# Designing a minibinder for a DUF3293 domain-containing protein

The target is a DUF3293 domain-containing protein from a Planctomycetota bacterium.

Target sequence: MDTPEANTEAEGSAPQEVDWVEVYQSSRYAYPAGPAWRVFALDGEEEPDLDLERSVTLITAWNPGSEERDPAWNEQANAQLAAALREAGEDFDPSWGASLPEVAPAWKEHGFAVYGWTREEARDWGRRFGQRAVVYLDPESADLVFCEEGWAVVCGLRRFPDEPREATGSEA

Starting binder: PADVITILLKGKGGESLPPLQPPGEDISKMTAVEIYERQLELLSKYEDKMSPKKAARVRRVLERRLARARAAA

Co-folded model of the target and the binder:
Amino acid sequence: MDTPEANTEAEGSAPQEVDWVEVYQSSRYAYPAGPAWRVFALDGEEEPDLDLERSVTLITAWNPGSEERDPAWNEQANAQLAAALREAGEDFDPSWGASLPEVAPAWKEHGFAVYGWTREEARDWGRRFGQRAVVYLDPESADLVFCEEGWAVVCGLRRFPDEPREATGSEA
Amino acid sequence: PADVITILLKGKGGESLPPLQPPGEDISKMTAVEIYERQLELLSKYEDKMSPKKAARVRRVLERRLARARAAA
């Protein structure tokens, strides 16, 4: 991989703007379903049919503002988010987001699946932790909620096979 | 209106289209039913700039939200 590859586009045209909708749609996300991870992307055609009884918000405190931070910083930021969720009495589990399998370089971010929020609550928590967007699922739609703007993109799902969960939830 | 969210539309080439929000009026004076009806009306104006499958998905979601709002009214 070429070291100075990050900004090779847009030479000879207008400055590049990141299409954040495409970035989030070209990722996969997971939340727990018993002993398994339920895994999906937002670039598909399927309706949410995940037997949800409550909304699920996928949120992280990693890399606020979409700026890469050290792993130790991200771990501490997630610890602060978890502590805030517990203090608020919220019901949540671990979650993760990751690159699609064919994408290089591969990446993975850890976060939480929070249950029962409204879209407004999900937006407010994402904004509190500097997140550009959060993923919001309910039985009718999968929304990509942009926290600063207060806009949502309605997405279709693409489901992946369930993955086994690790017995201990705090490590890689 | 309690739980209405503005919907950002993406065109066939990935461009952002005008968002689905009621034009020109204070939405605090509108019911959820009125807002969803307006969003469906606005969607009709941009459907030809969207992929057919994406446009159909947005329409289906808005129709379900509208039906729920009518049942609650």
């Amino acid at each position: 991989m070429d070291t100075p590859e990050a900004n090779t586009e847009a030479e000879g045209s207008a400055p590049q703007e990141v299409d954040w909708v495409e970035v989030y749609q070209s990722s996969r996300y997971a939340y727990p379903a018993g002993p398994a991870w339920r895994v999906f992307a937002l670039d598909g055609e399927e309706e949410p049919d995940l037997d949800l009884e409550r909304s699920v918000t996928l949120i992280t405190a990693w890399n606020p503002g979409s700026e890469e931070r050290d792993p130790a910083w991200n771990e501490q930021a997630n610890a602060q988010l978890a502590a805030a969720l517990r203090e608020a009495g919220e019901d949540f589990d671990p979650s993760w987001g990751a690159s699609l399998p064919e994408v290089a370089p591969a990446w993975k971010e850890h976060g939480f699946a929070v249950y029962g929020w409204t879209r407004e609550e999900a937006r407010d928590w994402g904004r509190r932790f500097g997140q550009r967007a959060v993923v919001y699922l309910d039985p009718e739609s999968a929304d990509l909620v942009f926290c600063e703007e207060g806009w949502a993109v309605v997405c279709g799902l693409r489901r992946f096979p369930d993955e086994p969960r690790e017995a201990t939830g705090s490590e890689a | 209106p309690a739980d209405v969210i503005t919907i950002l539309l993406k065109g066939k080439g990935g461009e952002s289209l005008p968002p689905l929000q009621p034009p020109g009026e204070d939405i605090s004076k509108m019911t959820a039913v009125e807002i969803y009806e307006r969003q469906l009306e606005l969607l009709s104006k941009y459907e030809d700039k969207m992929s057919p499958k994406k446009a159909a998905r947005v329409r289906r979601v808005l129709e379900r939200r509208l039906a729920r709002a009518r049942a609650a009214a």

All structures and binding effects here are model predictions, so experiments might show something different.

## Round 1: Leu8Asp

Binder loop residue Leu8 rests against target Trp151 and Val153 and shares a backbone hydrogen bond with Ala152. What does Leu8Asp do to predicted affinity?

It lowers it sharply, and the starting design remains the running best. The variant cannot be placed reliably on the target. Aspartate probably pays heavily for shedding water against these nonpolar side chains.

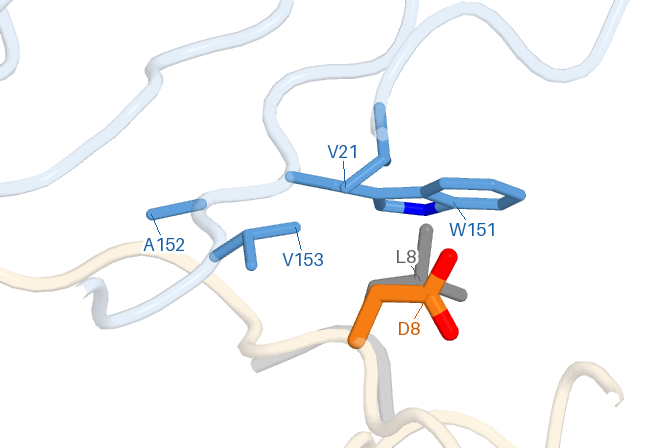
Leu8Asp, with the old side chain gray, the new one orange, and target Val21, Trp151, Ala152 and Val153 blue. The close-ups each come from a single predicted structure, whose polar contacts are dashed; only those that persist from model to model count as bonds in the text.

## Round 2: Pro22Glu

Pro22, in a binder loop, makes no lasting contact with the target. Does Pro22Glu weaken the binder's hold?

No, the predicted hold becomes firmer, and the mutation is kept. Glu22 also lacks a stable target partner, although binder Arg57 gains a hydrogen bond to the backbone of target Glu45. The contacts offer no direct explanation.

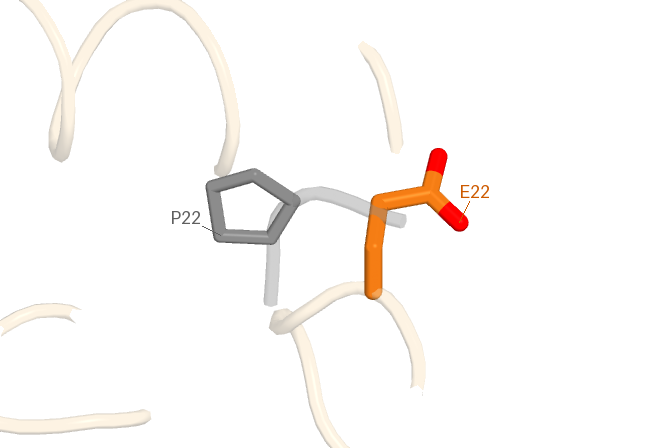
Pro22Glu, with no target residue near enough to draw.

## Round 3: Lys10Arg

Binder loop residue Lys10 forms a salt bridge with target Asp19 and touches Val21. Should the Lys10Arg variant keep, gain or lose binding?

It is predicted to gain binding and becomes the running best. Arg10 has the same partners, but its broad guanidinium group may pair better with the aspartate.

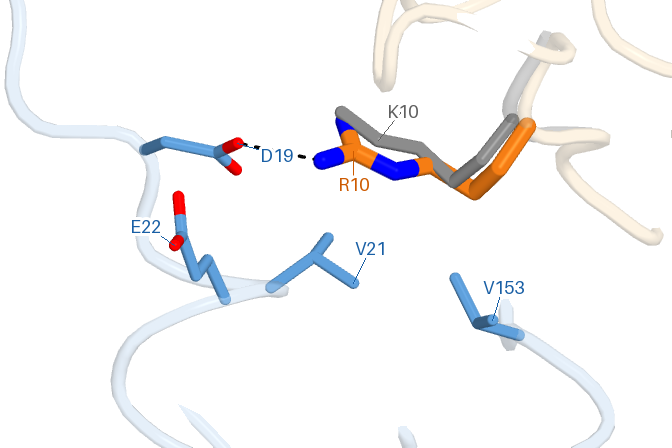
Lys10Arg beside target Asp19, Val21, Glu22 and Val153.

## Round 4: Arg10Trp

Binder Arg10 now pairs with target Asp19 and leans on Val21. Following Arg10Trp, how does the binder compare with the running best?

It is predicted to bind far worse, so arginine stays. Trp10 still touches target Val21 but loses the salt bridge. The missing charge probably hurts, and the bulky ring may add to the cost.

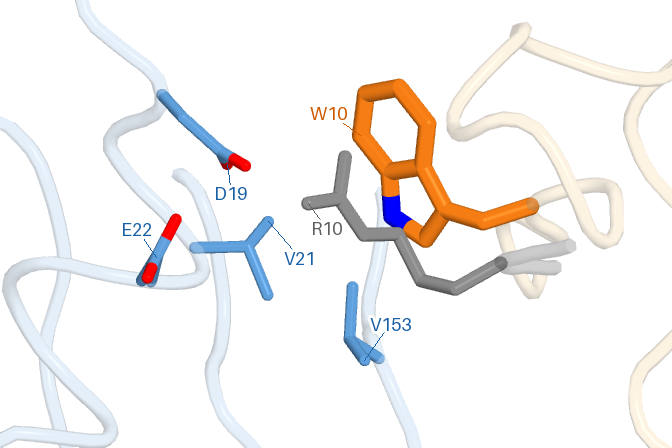
Arg10Trp near target Asp19 and Val21.

## Round 5: Arg57Tyr

Arg57, in binder helix 2, forms salt bridges with target Glu45 and Glu47, hydrogen-bonds to the Glu45 backbone, and touches Val154 and Gly156. What is the expected effect of Arg57Tyr on binding?

Essentially none is expected, and it is not kept. Tyr57 lies along target Glu45 to Glu47 and Val154 to Gly156, hydrogen-bonding to the backbones of Ala142 and Cys155. These contacts may offset the lost salt bridges, though others shift too.

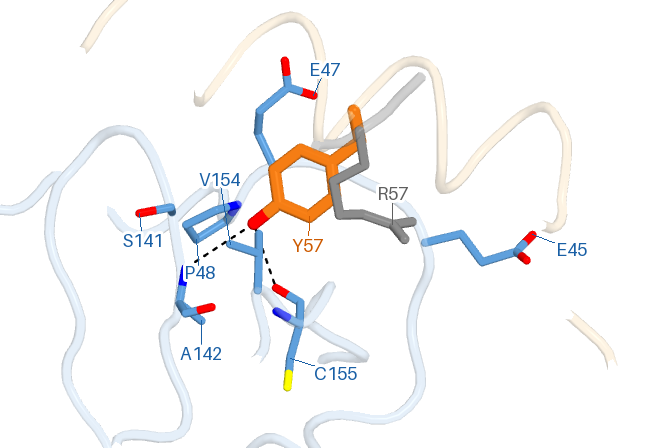
Arg57Tyr among target Glu45, Glu47, Ala142, Val154 and Cys155.

## Round 6: Lys53Arg

Lys53, in binder helix 2, only grazes target Glu45. What does Lys53Arg do to affinity?

Nothing meaningful: predicted affinity holds steady, and lysine stays. Arg53 brushes the same glutamate, probably too lightly for the choice of side chain to matter.

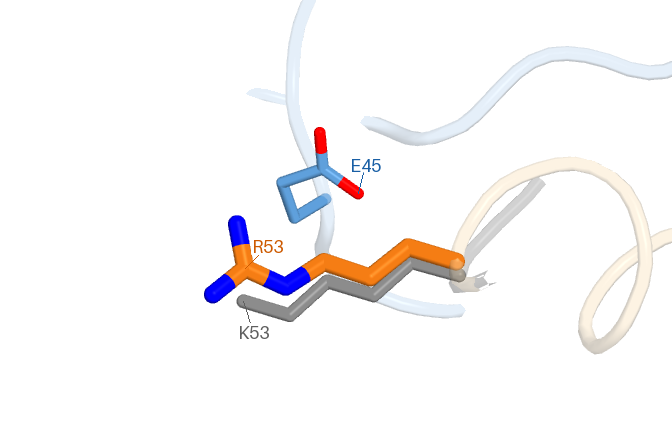
Lys53Arg beside target Glu45.

## Round 7: Leu42Tyr

Leu42, in binder helix 1, has no consistent target contact. Does Leu42Tyr loosen the binder's hold?

No, the modelled hold is about the same, and the running best stands. Tyr42 does not engage the target either, which probably explains the tolerance.

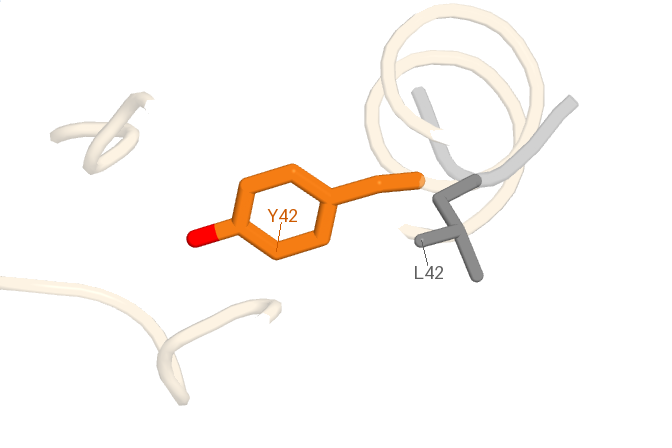
Leu42Tyr, with no target residue within drawing range.

## Round 8: Arg65His

Arg65, in binder helix 2, forms a salt bridge with target Asp143 and a hydrogen bond with Ser141, close to the like charge of Arg119. Is Arg65His expected to keep, gain or lose binding?

A large loss is expected, so arginine stays. His65 hydrogen-bonds to target Arg119 and Glu120 instead, while binder Asp3 loses its salt bridge to target Arg119. Histidine is probably too short and too weakly charged to replace arginine's pairing.

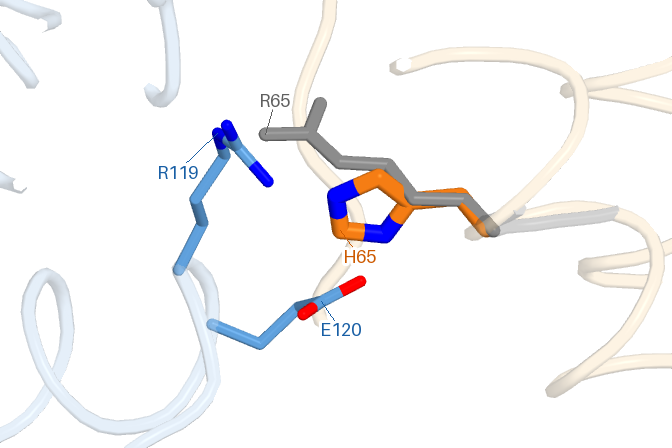
Arg65His near target Arg119 and Glu120, with the old binder laid onto the new pose.

## Round 9: Arg10Pro/Arg68Glu

Binder Arg10 contacts target Asp19 and Val21, while Arg68, in binder helix 2, forms a salt bridge with target Glu140. Following Arg10Pro/Arg68Glu, how does binding compare with the running best?

It is computed to be far worse, and neither mutation is kept. The binder shifts, Pro10 disengages, and Glu68 brings a negative charge near target Glu140. Losing both salt bridges is a plausible cause, but their shares cannot be separated.

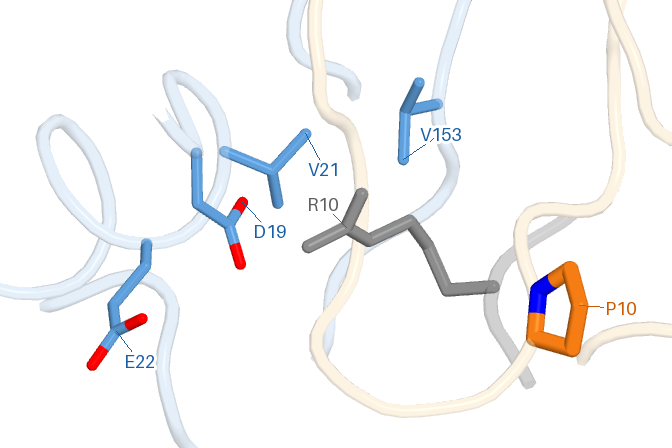
Arg10Pro near target Asp19 and Val21.

## Round 10: Arg10Met

Binder Arg10 meets target Asp19 through charge and Val21 through packing. What effect on binding is expected from Arg10Met?

It is expected to diminish binding and is dropped. Met10 touches target Val21 and Val153, but the added nonpolar contact apparently cannot repay the lost salt bridge.

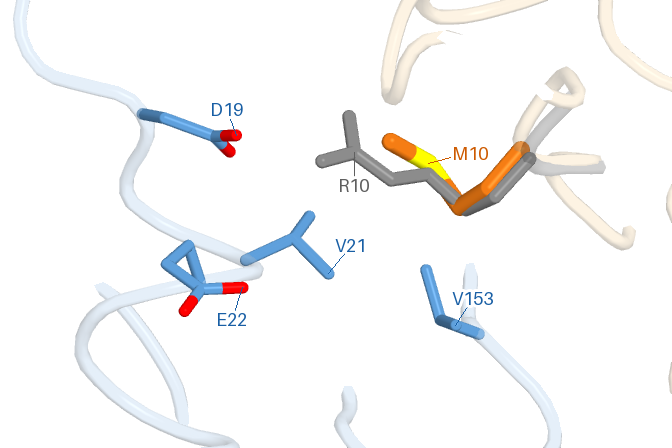
Arg10Met beside target Asp19, Val21 and Val153.

## Round 11: Ile7Val/Arg10Ala

Binder loop residue Ile7 sits against target Val154, and binder Arg10 against target Asp19 and Val21. What does Ile7Val/Arg10Ala do to affinity?

It lowers predicted affinity, so both are set aside. Val7 still reaches target Val154, whereas Ala10 loses both partners. The other position 10 variants point to alanine as the cause, though the smaller valine may contribute.

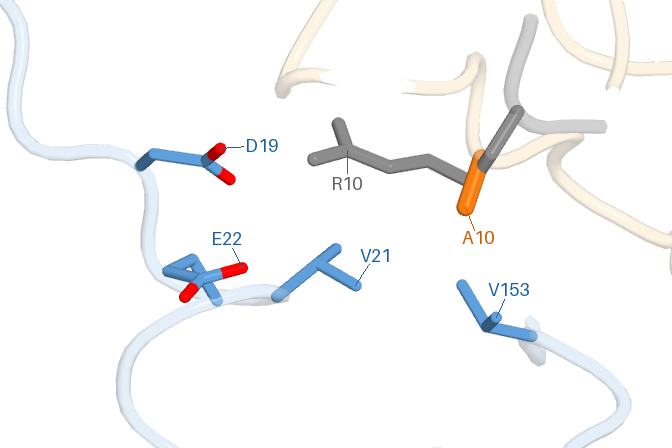
Arg10Ala near target Asp19 and Val21.

## Round 12: Tyr36Leu/Arg57Met

Tyr36, in binder helix 1, has no persistent target contact. Binder Arg57 pairs with target Glu45 and Glu47 and touches Val154 and Gly156. Does Tyr36Leu/Arg57Met reduce the binder's hold?

No, the predicted hold is firmer, and both mutations join the running best. Leu36 stays off the interface, while Met57 nestles against target Glu46, Glu47 and Val154 to Gly156. Binder Lys54, Val58 and Arg64 gain packing with target Glu45, Val154 and Glu47, respectively. Methionine may let the helix settle more snugly, but neither mutation is tested alone.

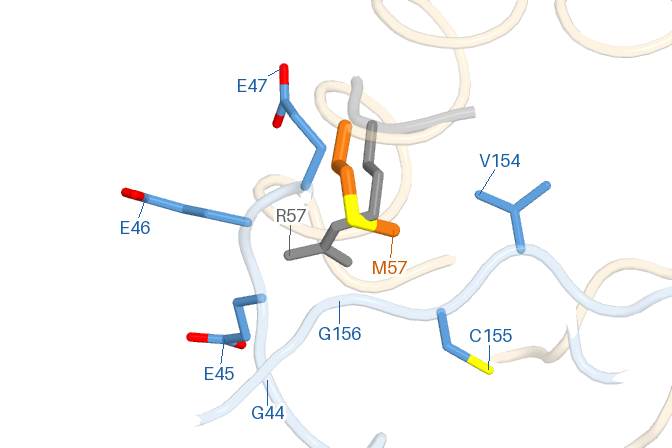
Arg57Met among target Gly44 to Glu47 and Val154 to Gly156.

## Round 13: Thr6Glu/Arg10Lys

Binder loop residue Thr6 touches target Trp151 and shares a backbone hydrogen bond with Ala152. Binder Arg10 contacts target Asp19 and Val21. Should Thr6Glu/Arg10Lys keep, gain or lose binding?

A heavy loss is predicted, and the pair is discarded. The binder sits differently, with neither new residue engaging the target. Lysine supported the salt bridge in the starting design, so Glu6 is the likelier disruptor, although round 3 suggests that Lys10 also costs something.

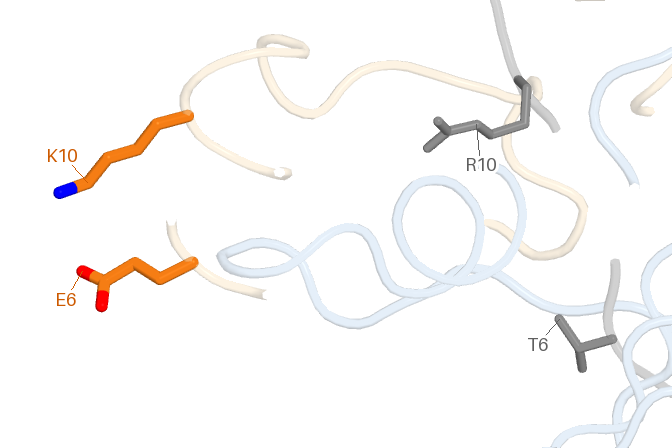
Thr6Glu/Arg10Lys, with the old binder laid onto the new pose and no target residue near enough to draw.

## Round 14: Lys54Ser/Arg65Gln

In binder helix 2, Lys54 touches target Glu45, and Arg65 bonds with target Ser141 and Asp143. After Lys54Ser/Arg65Gln, how does the binder compare with the running best?

Modelled binding is far worse, so neither is kept. Ser54 loses contact, and Gln65 merely skims target Arg119. Binder Asp3 again loses its salt bridge. The resemblance to round 8 suggests that removing Arg65 is the main cost, without clearing Ser54.

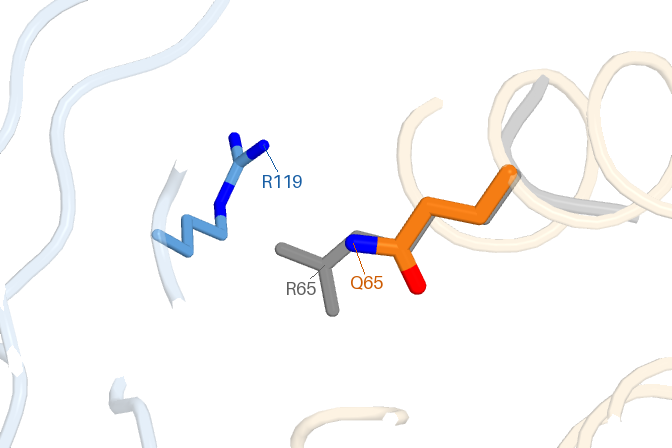
Arg65Gln near target Arg119, with the old binder laid onto the new pose.

## Round 15: Asp3Gln

Binder loop residue Asp3 touches target Thr118, forms a salt bridge with Arg119, and hydrogen-bonds to Tyr136 and the Arg119 backbone. What is the expected effect of Asp3Gln?

Weaker binding is expected, so aspartate stays. Gln3 retains only the contact with target Thr118. A longer, neutral side chain seems unable to sustain this polar network.

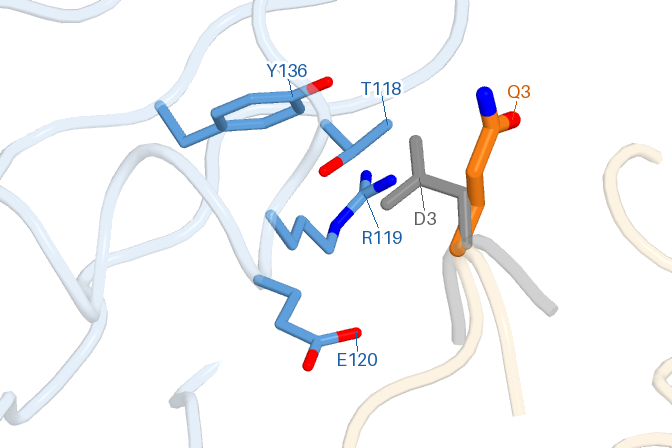
Asp3Gln beside target Thr118, Arg119, Glu120 and Tyr136.

## Round 16: Asp3Trp

Binder Asp3 still engages target Thr118, Arg119 and Tyr136. What does Asp3Trp do to affinity?

It lowers computed affinity and is not kept. Trp3 makes only glancing contact with target Arg119 and Glu120. As with glutamine, the lost salt bridge and hydrogen bonds are the likely reason.

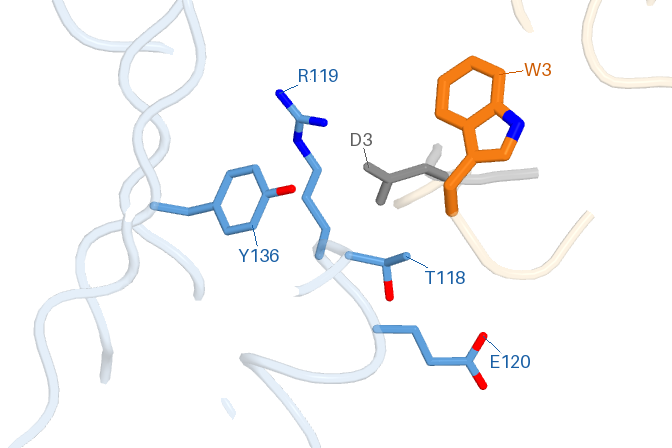
Asp3Trp beside target Thr118, Arg119, Glu120 and Tyr136.

## Round 17: Lys53Thr

In the running best, binder Lys53 rests against target Glu45. Does Lys53Thr weaken the hold?

No, the predicted hold is essentially unaffected, and lysine stays. Thr53 touches the same glutamate. Together with round 6, this suggests that neither length nor charge matters much here.

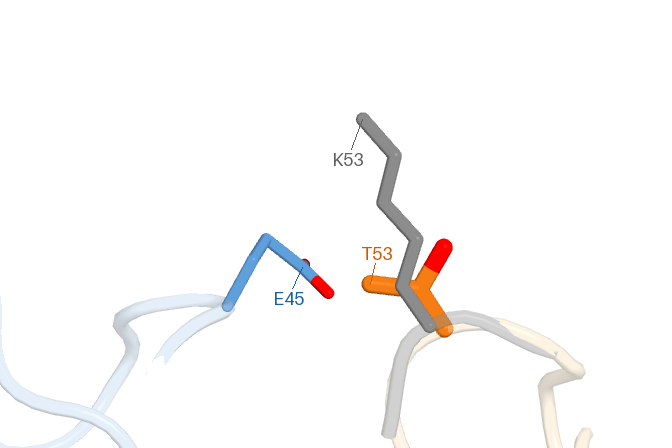
Lys53Thr beside target Glu45.

## Round 18: Ile5Lys

Binder loop residue Ile5 is tucked among target Arg119, Val145, Gly150, Trp151 and Ala152. Is Ile5Lys likely to keep, gain or lose binding?

It is predicted to lose a great deal, so isoleucine stays. Lys5 finds no lasting contact, probably because its charge suits neither the largely nonpolar site nor nearby target Arg119.

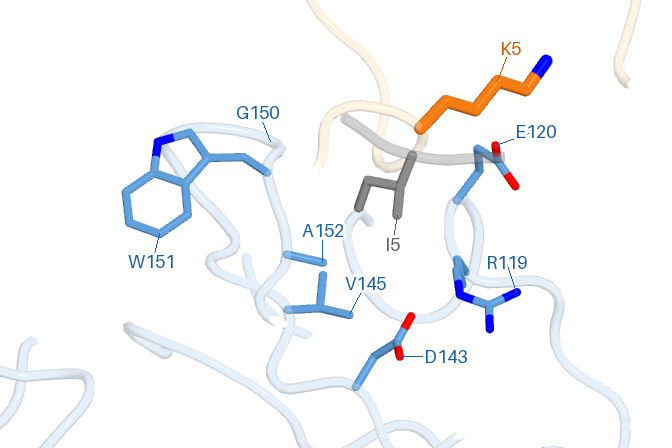
Ile5Lys with target Arg119, Val145, Gly150, Trp151 and Ala152.

## What this target wants from a binder

The best design overall comes from round 12. It carries Lys10Arg/Pro22Glu/Tyr36Leu/Arg57Met and is predicted to bind far better than the start, with a confidently modelled interface.

Final binder: PADVITILLRGKGGESLPPLQEPGEDISKMTAVEILERQLELLSKYEDKMSPKKAAMVRRVLERRLARARAAA

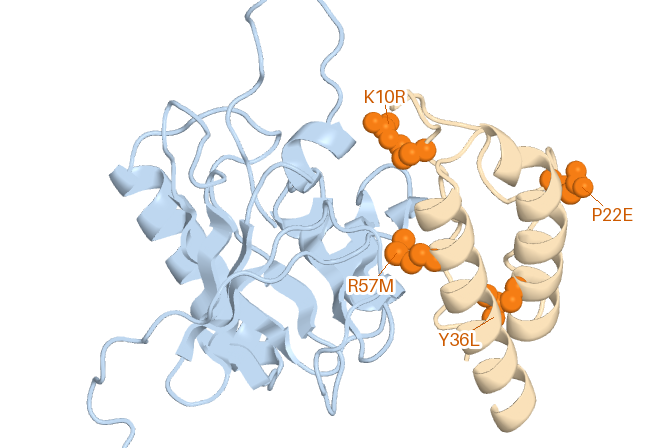
The final complex, with the target pale blue, the binder pale orange, and side chains that differ from the start as orange spheres.

The predictions favor a binder loop running along target Trp151 to Val154, with hydrophobic side chains at binder positions 5, 7 and 8 and backbone hydrogen bonds from Thr6 and Leu8. Charge pairs flank it: binder Asp3 meets target Arg119, and position 10, preferably arginine, meets target Asp19.

On binder helix 2, they favor Arg65 facing target Asp143 and Ser141. Binder Arg60, Arg64 and Arg68 pair with target glutamates, though none is tested alone. Nonpolar Met57, Val58 and Val61 on the binder cover target Val154, and position 57 needs no charge. Binder positions 42 and 53 tolerate the mutations tried, while Glu22 helps for unclear reasons.

The predictions argue against placing charges at binder positions 5 and 8, and probably glutamate at 6, and against removing the charges at 3, 10 and 65.